Client: The target is hypoxanthine phosphoribosyltransferase from Bacteroidota, possibly one domain of it.
Target sequence: MNKTILKIHDKEFEPLIFESEINEKIRAIAHQINALEFEELICLSVLNGAYMFTAELCKHLHNLPVISFIKIASYQGMQTSETITELVGIQENLKNKTVLILEDIIDTGNSIDNVYNACIQQGANKVYIATLLYKPDAYKGNAPIQFIGFSIPNSFVVGYGMDYNGLGRNLKDIYVLHTVKFHHVVNG
Starting binder, our first reference: MSKFEEELEKNPELKEFYEQNKDFQDYYVKKNIKALPDQSEEQREIARLVILRMLEIMMRQEKEEKQ

Structure prediction before any mutation:
Amino acid sequence: MNKTILKIHDKEFEPLIFESEINEKIRAIAHQINALEFEELICLSVLNGAYMFTAELCKHLHNLPVISFIKIASYQGMQTSETITELVGIQENLKNKTVLILEDIIDTGNSIDNVYNACIQQGANKVYIATLLYKPDAYKGNAPIQFIGFSIPNSFVVGYGMDYNGLGRNLKDIYVLHTVKFHHVVNG
Amino acid sequence: MSKFEEELEKNPELKEFYEQNKDFQDYYVKKNIKALPDQSEEQREIARLVILRMLEIMMRQEKEEKQ
Repeated sequence: MNKTILKIHDKEFEPLIFESEINEKIRAIAHQINALEFEELICLSVLNGAYMFTAELCKHLHNLPVISFIKIASYQGMQTSETITELVGIQENLKNKTVLILEDIIDTGNSIDNVYNACIQQGANKVYIATLLYKPDAYKGNAPIQFIGFSIPNSFVVGYGMDYNGLGRNLKDIYVLHTVKFHHVVNG
Repeated sequence: MSKFEEELEKNPELKEFYEQNKDFQDYYVKKNIKALPDQSEEQREIARLVILRMLEIMMRQEKEEKQ
């Protein structure tokens, strides 16, 4: 295995999924999407992480989709210290449209359930979800996910749009958190 | 025989680790192989390669923890 260790802030990462593997899977997903029957497609890409997946996927779509970006925001609940996730920024009229929601990674599913339900409530005729990465051990959502690039464990990942404290989004490969301890640590 | 199975046969230590890790077998392998109903066999082979790399990382990390 090629062990190029990458340090971002205080953490080290090692390669998990290479760009060539990612791009091949993205082409396969695009092929499946292109086989679907629809007249108008709106892609809703979830910022910030999905930008790279969105750019690569959309280059292979045969239709001329509207490509729009949305951001999921969180704020403190009015009556408690609970964090409330809120959908921000659907700018398009979704009524009677086919919608494709694009995510970099789906873990718990809280945010994707909110986006999916918002699309249905706004009159979308059909809503599809495509995600590059999926964490089945963490998933507690109800929205159906039709296109999954890779299922991975509950490890922390960076690259291909995904960041650690703001850095790593531009990496072409996906890296996983490296847990190997160096000898300084074991002398404590 | 899939690429995943071929690589396990080439690496007895990895094969033994895989065979001893039932949670990995039952959950991640099944999920990645059967992730999408329309996935082609080529797409499943790509997923198997990523799963293999995952398994190799897990084995190495577990060995280093025991030291």
Structures and binding changes here are all computed, never measured at the bench. The first trial pairs K31L with V50E. In the reference, the binder's Lys31 packs against the target's Pro136, and its Val50 sits against the target's Ile17 and Phe150. What's the pair likely to do to binding?

Consultant: Likely diminish it, and by a large margin in the predictions, so the reference stands. The model no longer settles on a clear placement for the binder. V50E probably contributes, since it puts a charge where Val50 met two nonpolar residues, but K31L isn't tested separately.

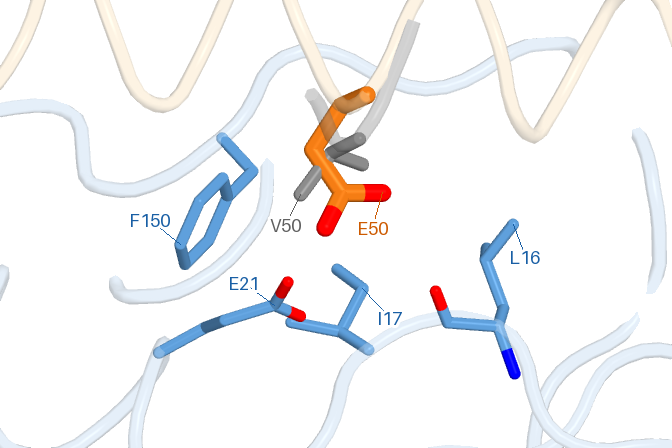
Close-up of V50E laid onto the earlier design's pose, old side chain gray, new one orange, and the target's Leu16, Ile17, Glu21 and Phe150 blue. These views use one predicted model apiece and draw its polar contacts as dashes; only those that persist from model to model count as bonds in the text.

Client: Next trial: V50T with R60L. Val50 has the same nonpolar neighbors, Ile17 and Phe150. The binder's Arg60 forms a salt bridge with the target's Glu14, though it also lies near the like-charged Lys3. With respect to the target, does this variant bind more tightly than the reference?

Consultant: No; predicted binding is far weaker, and the reference is kept. Again no reliable placement emerges. Thr is more polar than Val, and Leu can't pair with Glu14, so either change could plausibly hurt. The trial doesn't separate them.

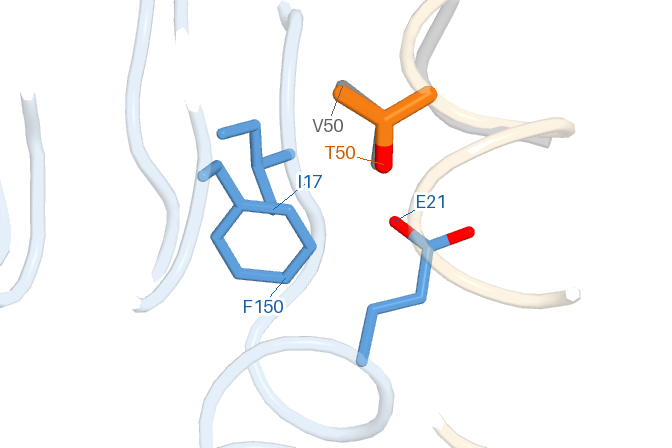
Close-up of V50T laid onto the earlier design's pose, with the target's Ile17, Glu21 and Phe150.

Client: Now L36Y and R53E. The binder's Leu36, in a loop, packs on the target's Phe147. Arg53, on the last helix, packs on Leu16 and Phe18, hydrogen-bonds to the backbone of Leu16 and forms a salt bridge with Glu21. I'd welcome your opinion on whether the pair pushes affinity up or down.

Consultant: Down, and steeply, according to the model, which can't place the variant with confidence. The reference holds. The likeliest reason is charge: R53E sets a negative side chain near the target's negative Glu21. The share owed to L36Y is unknown.

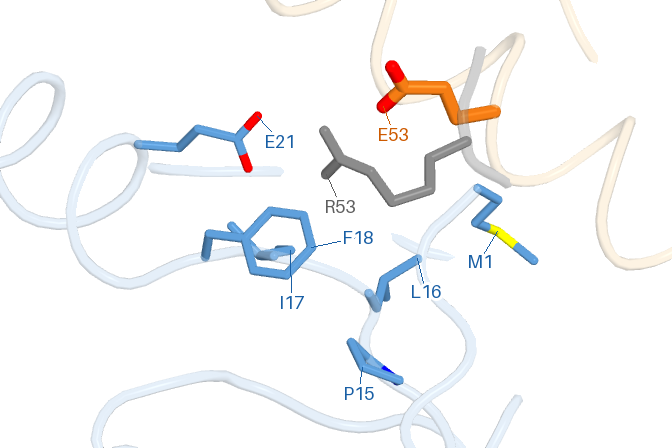
Close-up of R53E laid onto the earlier design's pose, with the target's Met1, Pro15, Leu16, Ile17, Phe18 and Glu21.

Client: The next trial is K31W with L49A. Lys31 packs on Pro136, while the binder's Leu49 makes only slight contact with the target's Glu21. Give me a call: keep, cut, or indifferent?

Consultant: Keep; binding is predicted to improve, and both substitutions enter the reference. Trp31 now packs on the target's Ser151, and Ala49 still just grazes Glu21. The whole pose shifts: the binder's Tyr27 gains Pro153 and Met54 gains Leu16, while Tyr28 loses its hydrogen bond to Asp137 and its packing on Ile152 and Pro153. With so much moving, the gain can't be assigned to one change.

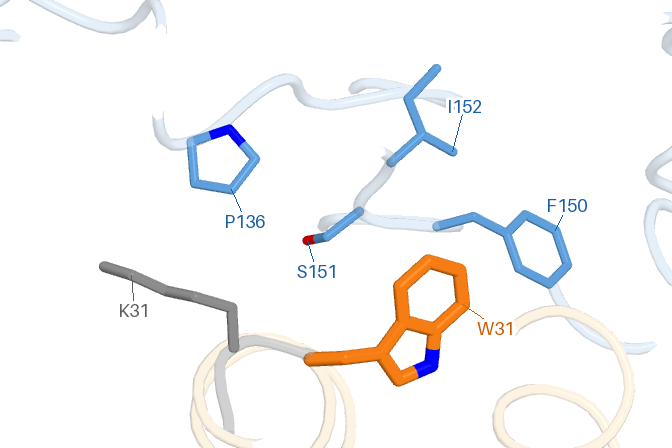
Close-up of K31W, with the target's Pro136, Phe150, Ser151 and Ile152.

Client: Assume Q43E and E64S were introduced. The binder's Gln43 hydrogen-bonds to the backbone of the target's Glu24 and packs on Ala28; Glu64 lightly touches His178 and Val180. Is binding predicted to drop?

Consultant: No, it's predicted to stay level, so the reference is unchanged. Glu43 keeps Ala28 and trades the hydrogen bond for a salt bridge with the target's Lys25, perhaps an even exchange. Ser64 makes only slight contact, now with Thr179 and Lys181.

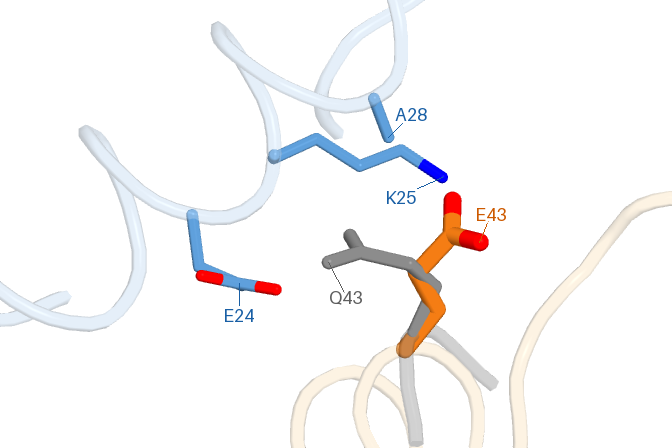
Close-up of Q43E, with the target's Glu24, Lys25 and Ala28.

Client: How does a variant with Q43M and R53Q stack up against the reference? Gln43 has the contacts you just described, and Arg53 still holds Glu21, Leu16 and Phe18.

Consultant: Far behind it, by prediction; neither substitution is adopted. The binder loses its well-defined placement. Gln53 has no charge to pair with Glu21, and Met43 is a poor hydrogen-bonding partner, so both are plausible culprits.

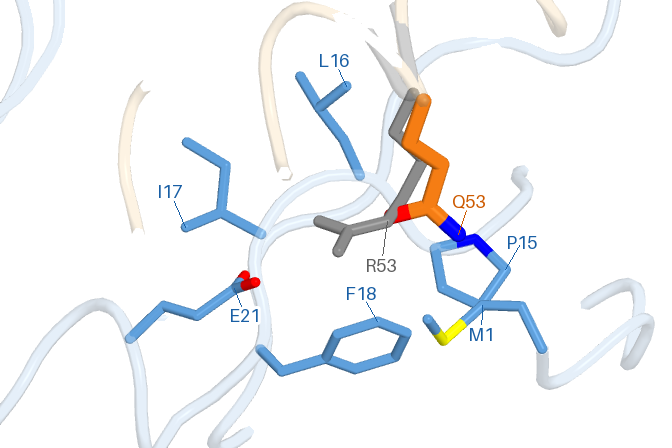
Close-up of R53Q laid onto the earlier design's pose, with the target's Met1, Pro15, Leu16, Ile17, Phe18 and Glu21.

Client: Then K30V and D38L. The binder's Lys30 has no steady contact with the target, and Asp38 only brushes Gln32. What's this pair likely to do to binding?

Consultant: Likely diminish it, though the predicted loss is plain rather than drastic. The reference stays. Neither new side chain finds a steady contact, and the binder's neighboring Gln39 loses its hydrogen bond to the target's Lys25. That may account for part of the decline, but the contacts don't settle it.

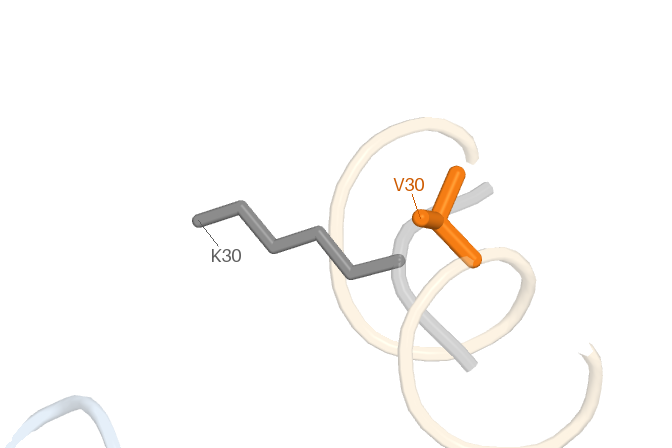
Close-up of K30V, with no target residue close enough to be drawn.

Client: Next, I46H with E64Q. The binder's Ile46 packs on the target's Glu21, Glu24 and Phe150; Glu64 makes its light contacts with His178 and Val180. With respect to the target, does this variant bind more tightly than the reference?

Consultant: No; binding is predicted to be much weaker, and the reference remains. His46 hydrogen-bonds to Lys25 but gives up all three of Ile46's packing contacts. Gln39 also loses its bond to Lys25, and Gln43 its packing on Ala28. Replacing a nonpolar side chain with a polar one probably costs more here than the new bond returns, though E64Q came along too.

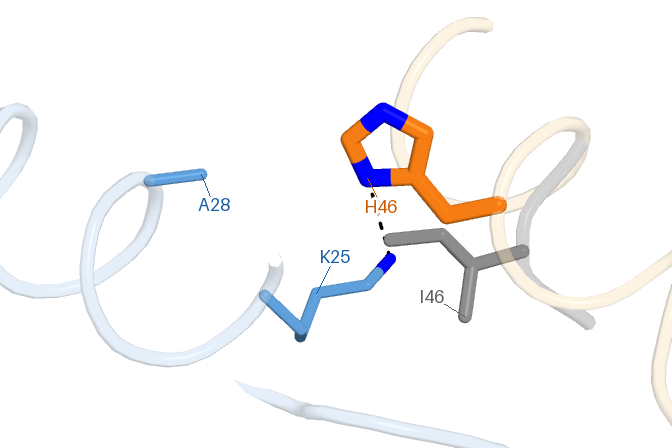
Close-up of I46H, with the target's Lys25 and Ala28.

Client: I'd welcome your opinion on whether Q39L with Q67E pushes affinity up or down. Gln39 hydrogen-bonds to the target's Lys25, and Gln67, at the binder's tail, has no steady contact.

Consultant: Down, in the model's estimate, by a plain margin; the reference is retained. Leu39 merely grazes Lys25, and Glu67 still reaches nothing steadily. Losing a polar partner for Lys25 is the likely reason, since Leu can't form that hydrogen bond.

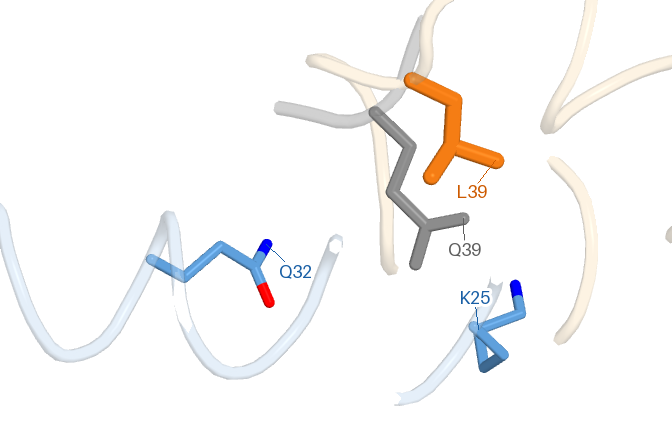
Close-up of Q39L, with the target's Lys25 and Gln32.

Client: P37L and R53W come next. The binder's Pro37 has no steady target contact; Arg53 has its salt bridge to Glu21, its bond to the Leu16 backbone, and its packing on Leu16 and Phe18. Keep, cut, or indifferent?

Consultant: Cut; predicted binding worsens sharply, with no dependable placement. The reference carries on. Trp is large and can pack, but it has no positive charge for Glu21, which may be what matters. P37L could also have contributed.

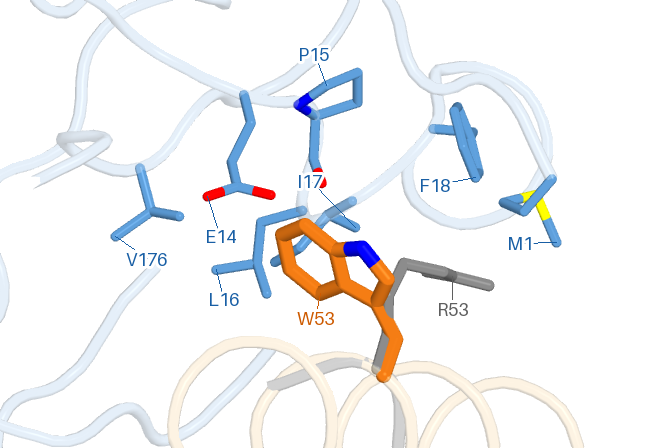
Close-up of R53W laid onto the earlier design's pose, with the target's Met1, Glu14, Pro15, Leu16, Ile17, Phe18 and Val176.

Client: Assume Y27W and I57A were introduced. Tyr27 packs on the target's Ile152 and Pro153, and the binder's Ile57 on Glu14 and Val176. Is binding predicted to drop?

Consultant: No, it's predicted to stay about level, so the reference doesn't change. Trp27 keeps both contacts and adds Ser151, while the smaller Ala57 only skims Glu14 and Val176. A gain at one site may be offsetting a loss at the other.

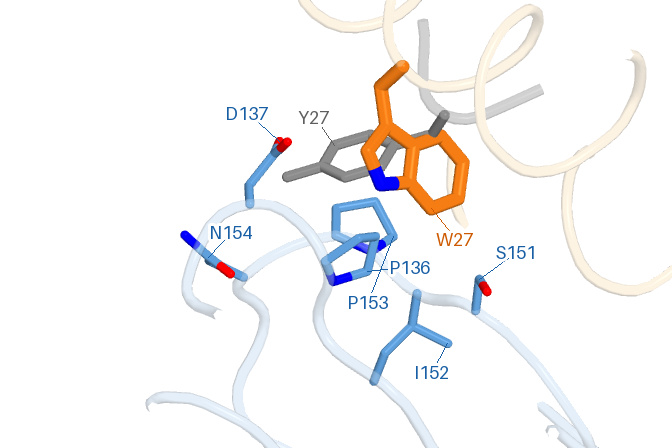
Close-up of Y27W, with the target's Pro136, Asp137, Ser151, Ile152, Pro153 and Asn154.

Client: How does W31R with M54Q stack up against the reference? Trp31 packs on the target's Ser151, and Met54 on Leu16 and Pro153.

Consultant: Ahead of it, by prediction, and both substitutions become part of the reference. Arg31 still packs on Ser151 and Gln54 keeps Leu16 and Pro153, even though Gln39 loses its bond to Lys25. The listed contacts don't explain the gain; the polar side chains may simply suit partly exposed positions.

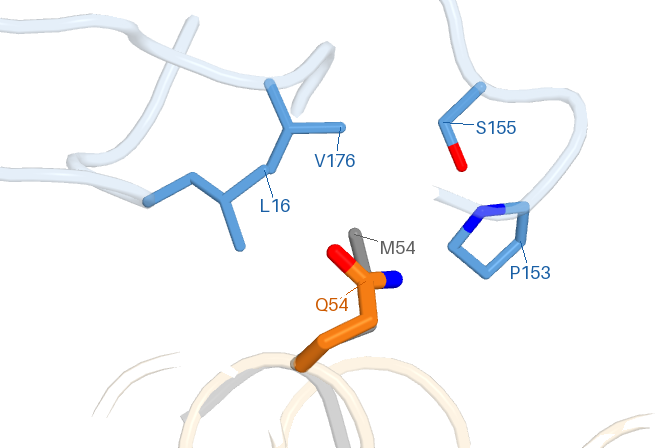
Close-up of M54Q, with the target's Leu16, Pro153, Ser155 and Val176.

Client: Now D38E and E56F. Neither Asp38 nor the binder's Glu56 has a steady target contact. What's the pair likely to do to binding?

Consultant: Likely diminish it, with a large predicted loss and no trustworthy placement. The reference stands. Since neither original residue holds the target, lost contacts don't explain this. D38E is a mild change that keeps the charge, so the bulky, nonpolar Phe56 is the likelier suspect.

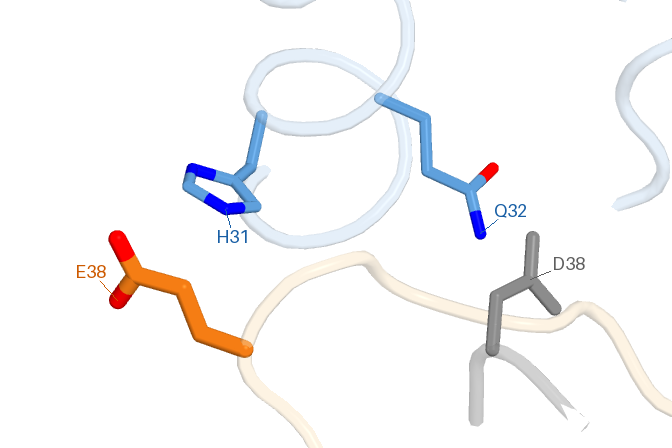
Close-up of D38E laid onto the earlier design's pose, with the target's His31 and Gln32.

Client: Next trial: R31F with E56S. Arg31 packs on Ser151; Glu56 touches nothing steadily. With respect to the target, does this variant bind more tightly than the reference?

Consultant: No; binding is predicted to be weaker, and the reference is kept. Phe31 packs on both Pro136 and Ser151, so there is more contact yet a poorer result. The contacts don't say why, and E56S may share the blame.

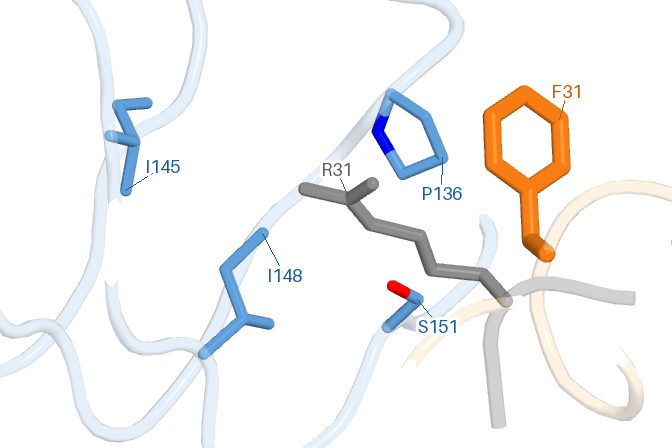
Close-up of R31F, with the target's Pro136, Ile145, Ile148 and Ser151.

Client: I'd welcome your opinion on whether Q39N with Q43L pushes affinity up or down. Gln39 currently lacks a steady contact. Gln43 hydrogen-bonds to Lys25 and to the backbone of Glu24, and packs on Ala28.

Consultant: Down, and heavily, on the model's reckoning; the pose becomes unreliable and the reference remains. Leu43 can't replace Gln43's hydrogen bonds, which is the probable reason, with Q39N's effect unresolved.

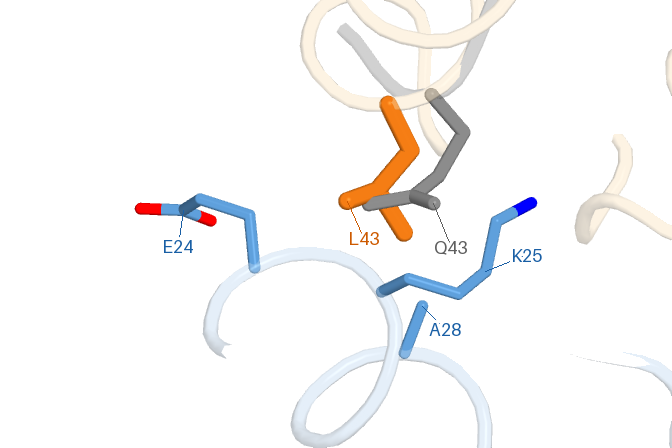
Close-up of Q43L laid onto the earlier design's pose, with the target's Glu24, Lys25 and Ala28.

Client: E56S returns, this time with E64G. Glu56 has no steady contact, and Glu64 only brushes Val180. Keep, cut, or indifferent?

Consultant: Cut; binding is predicted to worsen greatly, again without a confident placement. The reference is unchanged. So little contact is at stake that the cause probably lies within the binder: Gly tends to loosen a helix, and position 64 is helical.

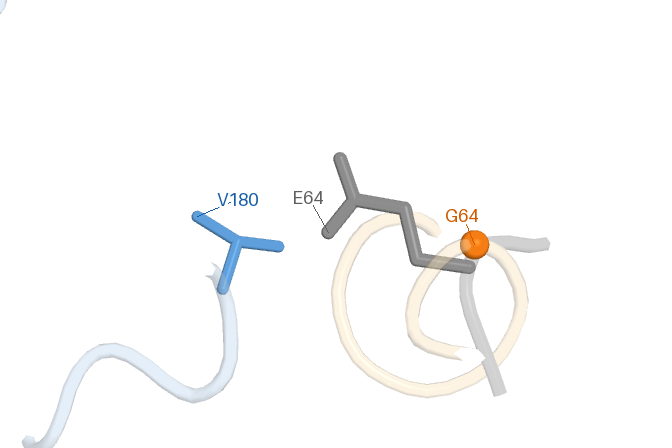
Close-up of E64G laid onto the earlier design's pose, with the target's Val180.

Client: Assume Y27F and A49R were introduced. Tyr27 packs on the target's Pro136, and Ala49 barely meets Glu21. Is binding predicted to drop?

Consultant: No, it's predicted to rise, and both substitutions join the reference. Phe27 packs on Pro136, Ser151, Ile152 and Pro153, and Arg49 forms a salt bridge with Glu21. Elsewhere, the binder's Phe24 gains Pro153, Gln54 gains Ile152, and Gln61 hydrogen-bonds to Glu14. Opposite charges at position 49 offer a likely reason, but Y27F may matter as much.

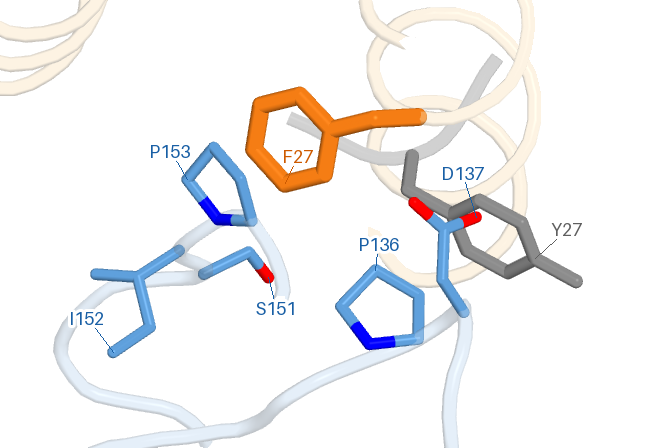
Close-up of Y27F, with the target's Pro136, Asp137, Ser151, Ile152 and Pro153.

Client: Which design is the overall best, then?

Consultant: The one from that last trial, carrying Y27F, K31R, L49R and M54Q relative to the start, and predicted to bind far better than it.
Final binder: MSKFEEELEKNPELKEFYEQNKDFQDFYVKRNIKALPDQSEEQREIARRVILRQLEIMMRQEKEEKQ

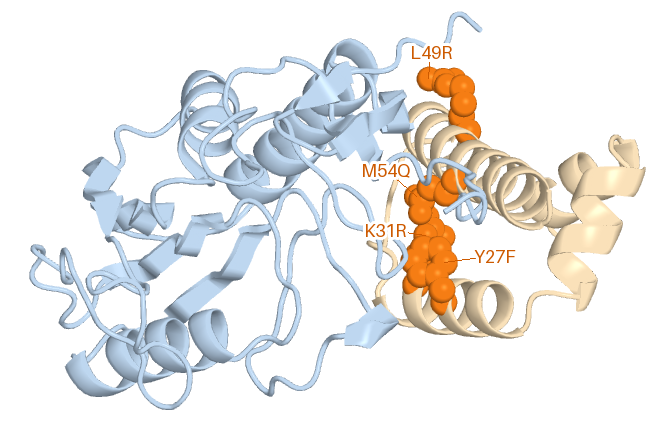
The whole final complex, target pale blue and binder pale orange, with side chains that differ from the start as orange spheres.

Client: What does this target want from a binder?

Consultant: The predictions favor a nonpolar strip flanked by matched charges. Val50 and Ile46 should stay nonpolar against Ile17, Phe150 and the nearby helix; Glu, Thr and His there all came with large losses. Arg53 should stay Arg, facing Glu21, Leu16 and Phe18: Glu, Gln and Trp each accompanied a collapse. Arg49 adds a second positive charge for Glu21, and Arg60 pairs with Glu14.

Position 43 favors a polar side chain near Lys25 and Glu24. Gln serves, Glu looks level, and Met and Leu came with large losses. Gln39 can help by bonding Lys25, but one improved design lacked that bond, so it isn't essential. Position 27 wants an aromatic to cover Pro136, Ile152 and Pro153. Position 31 is less clear: Trp and then Arg arrived with gains, Leu and Phe with losses, so added greasy contact alone is no guide. Gln suits position 54.

Avoid negative charge near Glu21, polar swaps in the nonpolar strip, and casual changes at Glu56, which came with losses every time despite its lack of target contact. Most trials changed two residues at once, so these remain leanings, not proofs.